Minibinder mutations against a Streptomycetaceae erythromycin esterase family protein

Target sequence: MGPRAGLERQRLGADRDDSVSAGFTFGQGAFNALDLTDPAEPIRAFRVGPPEPGGNEETLERVSRGDYYLDMRTAPPVARDWLNVVRQTRTIGNAWPVDTEPVRLGSTYDVLIHLHRVRAADRL

Starting binder sequence: MNVDEVVFDSDGDLAKIFVFDENGNLIDSSNEFRVDRKRSAMLFAVGRFLADSGLPSSGFRIRFIRN

The target is an erythromycin esterase family protein from Streptomycetaceae, or possibly one domain of it, and the binder has 67 residues. All structures and binding effects described here are computed predictions, and none has been measured.

In the starting complex, binder F60, I62 and F64 in the fourth strand form backbone hydrogen bonds with target A22, V20 and D18, pairing the two chains as in a β-sheet. The binder's first helix lays L43 and F44 on a patch around target Y68, Y69 and I113, flanked by salt bridges from R39 to target D18 and from R48 to target D67. In the loop after the helix, binder P56 rests against target F24. Each variant is made from, and compared with, the best design so far, called the incumbent. Mutated positions always belong to the binder.

Variant 1 combines R39→Y, L43→M, D52→E and N67→Q, and is computed to be unfavorable. Y39 gives up the salt bridge to target D18 and leans on target Y69, while M43 adds target V111 to the leucine's contacts. E52 keeps the backbone hydrogen bond to target A121, and Q67 has no stable partner. The lost charge pair is a plausible cost, though it is not tested alone. The starting design remains the incumbent.

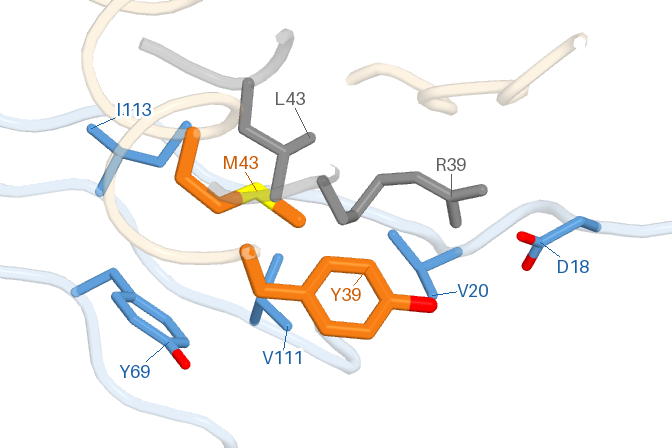
L43→M and R39→Y beside target D18, Y69, V111 and I113, with old side chains in gray, new ones in orange and target residues in blue. Throughout, dashed lines are the polar contacts of just the one model drawn; the discussion ignores those that don't recur across predictions.

Variant 2, with P56→I and N67→D, is computed to be favorable. Where proline meets only target F24, I56 reaches into a hydrophobic cluster of target F24, F26, F31, I92 and V118. Binder N2 also settles against target N94, while position 67 loses a faint contact with target D18. Better burial at position 56 is the likeliest source of the gain, and both mutations are carried forward.

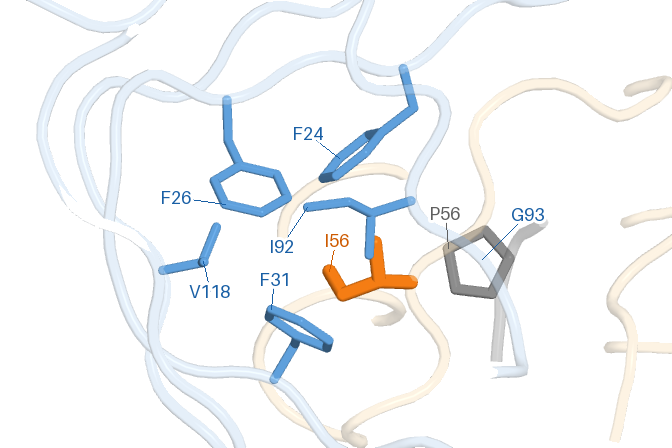
P56→I among target F24, F26, F31, I92 and V118.

Variant 3 makes M1→Q, E5→L, I56→V and F64→Q, a set computed to be strongly unfavorable. The shorter V56 no longer reaches target F26 or V118, and Q64 loses both the packing and the backbone hydrogen bond with target D18. L5 picks up target A14, while position 1 stays marginal. A less filled cluster and a loosened strand end could each contribute, and the incumbent stands.

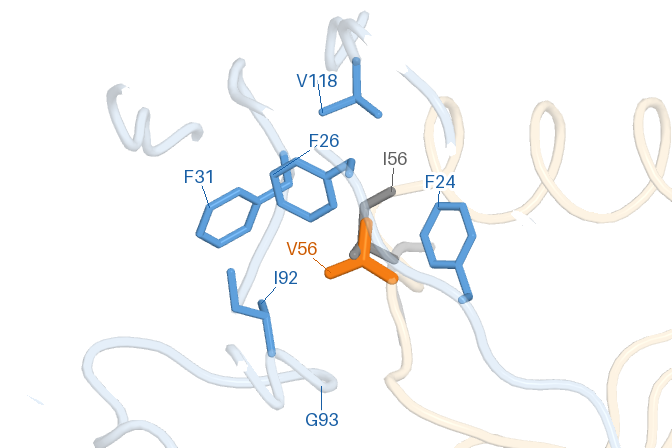
I56→V with target F24, F26, F31, I92 and V118.

Variant 4 brings D9→E, F18→Y, G54→S and I56→L, and is computed to be favorable. Glycine at 54 only grazes the target, whereas serine hydrogen bonds to target N32 and to the backbones of target N32 and A121. Y18 gains contact with target G2 and P3, and E9 just brushes target M1. L56 holds target F24, F31 and I92 but releases F26 and V118, while nearby binder S58 gains hydrogen bonds to the backbones of target R90 and I92. The richer polar network around this loop may explain the improvement, although no mutation is isolated. All four enter the incumbent.

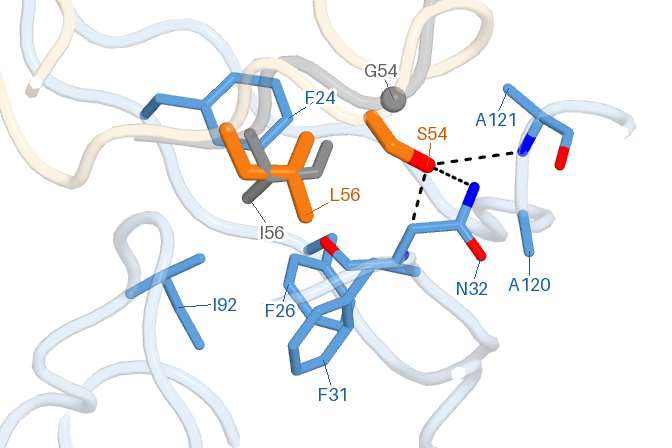
I56→L and G54→S near target F24, F31, N32, I92 and A121.

In variant 5, the pair D52→E and I65→V is computed to be unfavorable. E52 stays as loosely associated with target R119 and A121 as the aspartate, and V65 gains contact with target L12. Elsewhere, binder R48 and S54 lose their hydrogen bonds to the backbones of target R117 and A121, respectively. These conservative changes may therefore cost more through other residues than through their own contacts, and neither is kept.

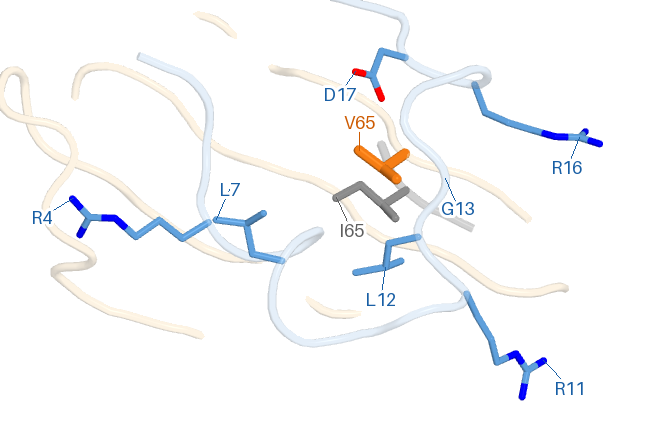
I65→V beside target L7, R11, L12 and G13.

Variant 6 is F44→L alone, which is computed to be favorable. Leucine stays against target D67 and Y68 and gives up the ring's contact with target Y69. The contacts do not explain the gain, though a smaller, more flexible hydrophobic side chain may fit more easily between the helix and this surface. L44 joins the incumbent.

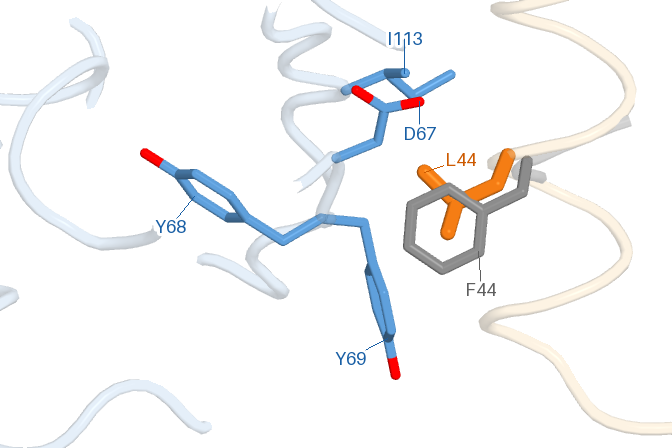
F44→L next to target D67, Y68, Y69 and I113.

Variant 7 changes the same position with L44→T and is computed to be unfavorable. Threonine retains target Y68 but loses target D67. It is shorter, more polar and β-branched, so it probably covers the patch less well and suits the helix less. Taken with the phenylalanine result, this suggests a preference for a medium-sized aliphatic residue, and leucine stays.

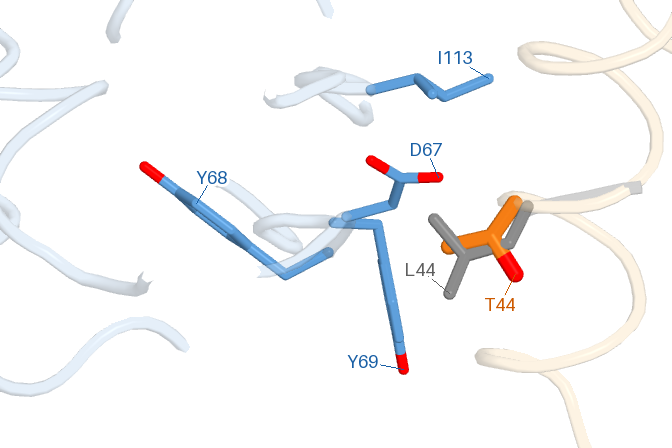
L44→T next to target D67, Y68, Y69 and I113.

Variant 8, S58→H, is computed to be neutral. Histidine preserves the main-chain hydrogen bonds to target F24, I92 and Y109, and trades a bond to the backbone of target R90 for contact with target T91. Much of this position's grip comes from its backbone, which may be why a larger side chain is tolerated. The incumbent keeps serine.

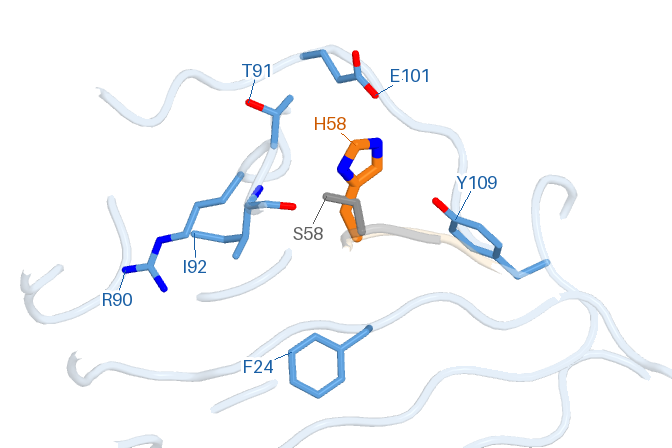
S58→H with target F24, R90, T91, I92 and Y109.

In variant 9, S53→Y is computed to make little difference. Serine only skims target A121, while tyrosine lies against target R123, and binder D52 gains a backbone hydrogen bond with target A121. However, binder S54 loses hydrogen bonds to target N32 and the backbone of target A121. The gains and losses appear to cancel, and the mutation is not adopted.

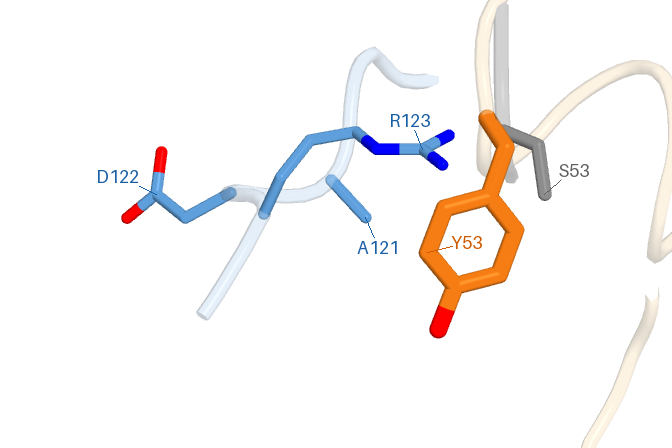
S53→Y beside target A121, D122 and R123.

Variant 10 combines F20→I, S54→V, L56→F and I62→W, and is computed to be strongly unfavorable. Valine has no hydroxyl and forfeits the serine's hydrogen bonds, while I20 largely withdraws from target L7. W62 stays paired with target V20 but loses target A22, and binder F64 loses its backbone bond to target D18, suggesting that the bulky indole disturbs the strand. F56 adds target F26 and backbone bonds to target N32 and N94, evidently without making up the difference. The incumbent is unchanged.

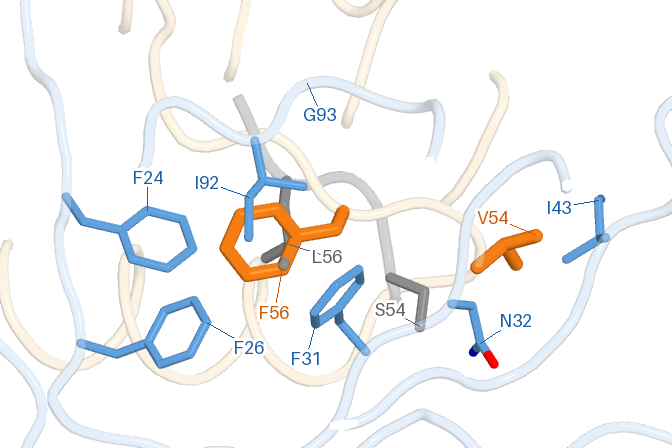
L56→F and S54→V among target F24, F26, F31, N32 and I92.

Variant 11 carries L56→F by itself and is computed to be neutral. The ring adds target F26 and G93 to the leucine's contacts, but binder S54 loses hydrogen bonds to target N32 and A121, and binder S58 loses its backbone bond to target F24. Extra bulk seems to come at the expense of the loop's polar contacts, so L56 stays. The result also suggests that the large penalty in variant 10 comes from the other mutations or their combination.

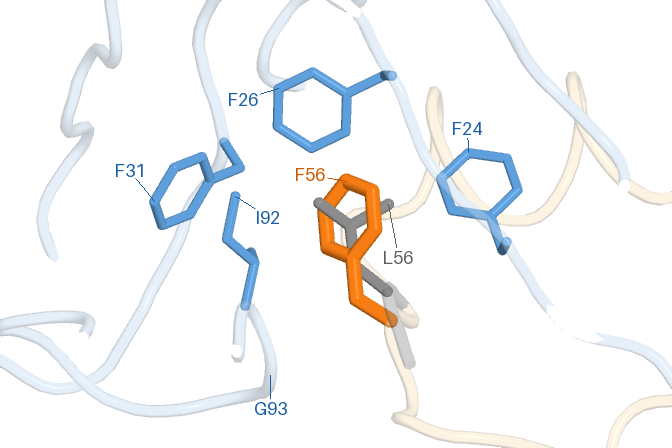
L56→F among target F24, F26, F31, I92 and G93.

For variant 12, the computed effect of V7→S, Y18→M, L43→F and R63→K is about neutral. F43 extends the leucine's hydrophobic contacts to target V20. Meanwhile S7 lets go of target L7, M18 loses a light touch on target G2 and P3, and K63 shifts from target Q10 and S19 to target D17. There seems to be room for an aromatic ring at 43, though opposing effects could be hidden here. None of the mutations is retained.

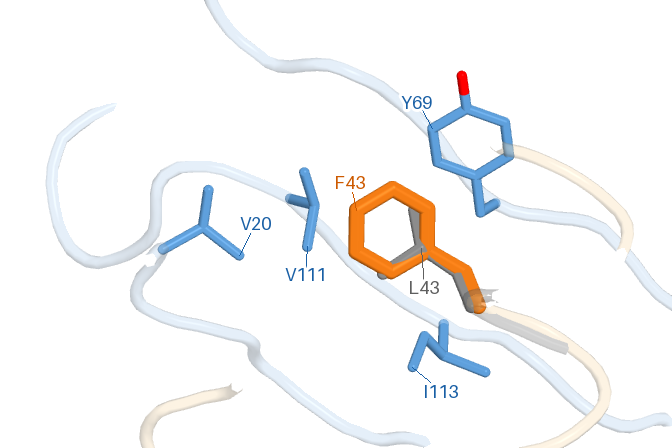
L43→F with target V20, Y69, V111 and I113.

Variant 13 makes L26→R, L43→Y, S58→D and I65→A, and is computed to be level with the incumbent, which stays. D58 loses the hydrogen bonds to target F24, R90 and I92 and puts a negative charge near target E101, and binder F64 loses its backbone bond to target D18. On the other side, R26 forms a salt bridge with target E8, binder D4 and E5 pair with target R9, and Y43 adds target V20. A65 remains peripheral. The new charge pairs may be offsetting a poorer loop.

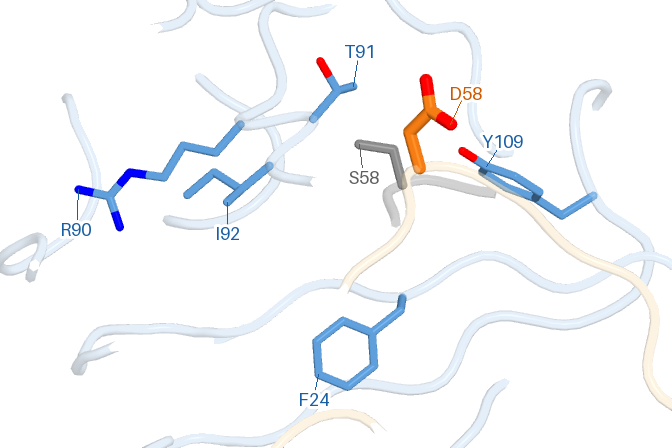
S58→D with target F24, R90, T91, I92 and Y109.

Variant 14, F20→W, is computed to be neutral. Phenylalanine sits against target L7, whereas tryptophan finds no lasting contact. That interaction therefore seems to contribute little, and the incumbent keeps F20.

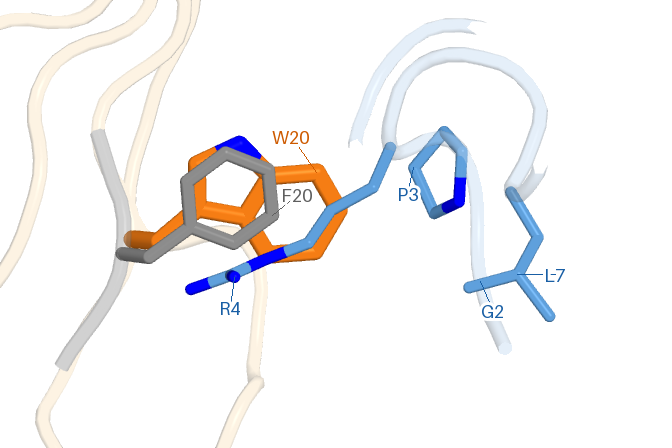
F20→W near target G2, P3, R4 and L7.

Variant 15 pairs R48→M with R63→W and is computed to be strongly unfavorable. Methionine touches target L115 but cannot replace the arginine's salt bridge to target D67 or its hydrogen bond to the backbone of target R117. W63 keeps target Q10 and S19 and adds target L7 and R11, yet binder S58 loses its bonds to target F24, R90 and I92. Added nonpolar contact appears a poor substitute for these polar anchors, although the two mutations cannot be separated. Both are dropped.

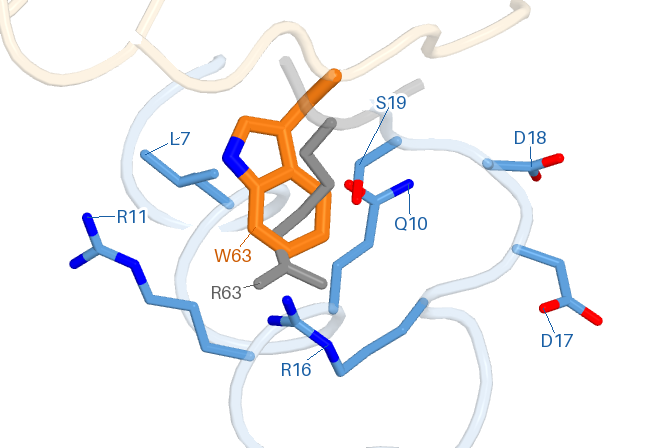
R63→W beside target L7, Q10, R11 and S19.

Variant 16 combines R39→L, R48→G, R61→L and R63→Q, and is computed to be strongly unfavorable. The binder can no longer be placed reliably on the target, so its new contacts are unknown. In the incumbent, these arginines supply the salt bridges to target D18 and D67, a hydrogen bond to target S19, and packing against target Q10 and S19. Removing them together probably erodes charge complementarity, and glycine may also weaken the helix. The incumbent stands.

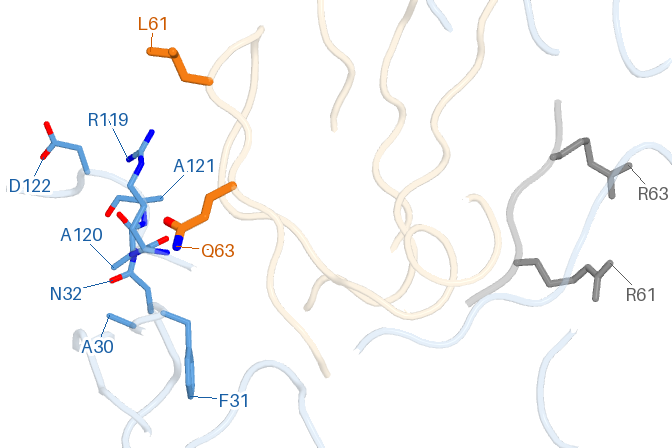
R63→Q and R61→L, with the variant laid onto the incumbent's pose and target F31, N32, R119 and A121 drawn.

The best design overall is variant 6, which differs from the start by D9→E, F18→Y, F44→L, G54→S, P56→L and N67→D. It is computed to be far more favorable than the starting binder, and its interface is predicted with confidence.

Final binder sequence: MNVDEVVFESDGDLAKIYVFDENGNLIDSSNEFRVDRKRSAMLLAVGRFLADSSLLSSGFRIRFIRD

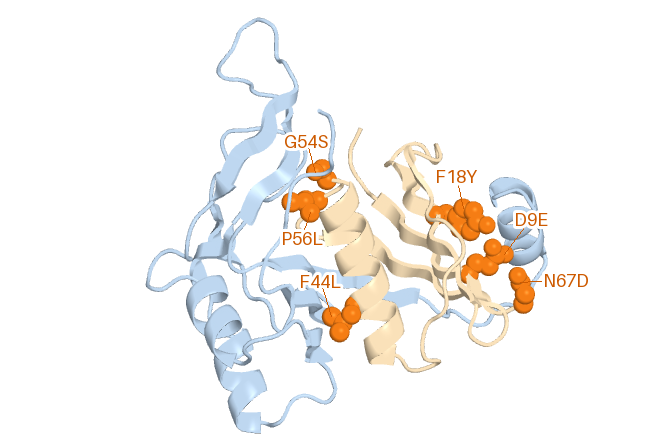
The whole final complex, with the target in pale blue, the binder in pale orange and side chains that differ from the start as orange spheres.

The predictions favor a binder that pairs a strand with target D18 to A22, using hydrophobic F60, I62 and F64, and sets a helix against the patch around target Y68 and Y69. On that helix, leucine at 44 does better than phenylalanine or threonine, while position 43 appears to accept leucine or an aromatic residue. Arginines at 39 and 48 complement target D18 and D67, and every variant lacking either is computed to be unfavorable, though always alongside other mutations.

In the binder's loop, the predictions favor a substantial hydrophobic residue such as leucine or isoleucine at 56, facing target F24, F31 and I92, and a small hydrogen-bonding serine at 54. Position 58 works largely through its backbone and accepts serine or histidine. Larger aromatic side chains at 20, 53 or 56 bring no predicted gain. On the evidence of combined mutations, the changes to avoid are removing the interface arginines, putting valine at 54 or 56, lengthening D52 to glutamate, and disturbing the paired strand with tryptophan at 62 or glutamine at 64.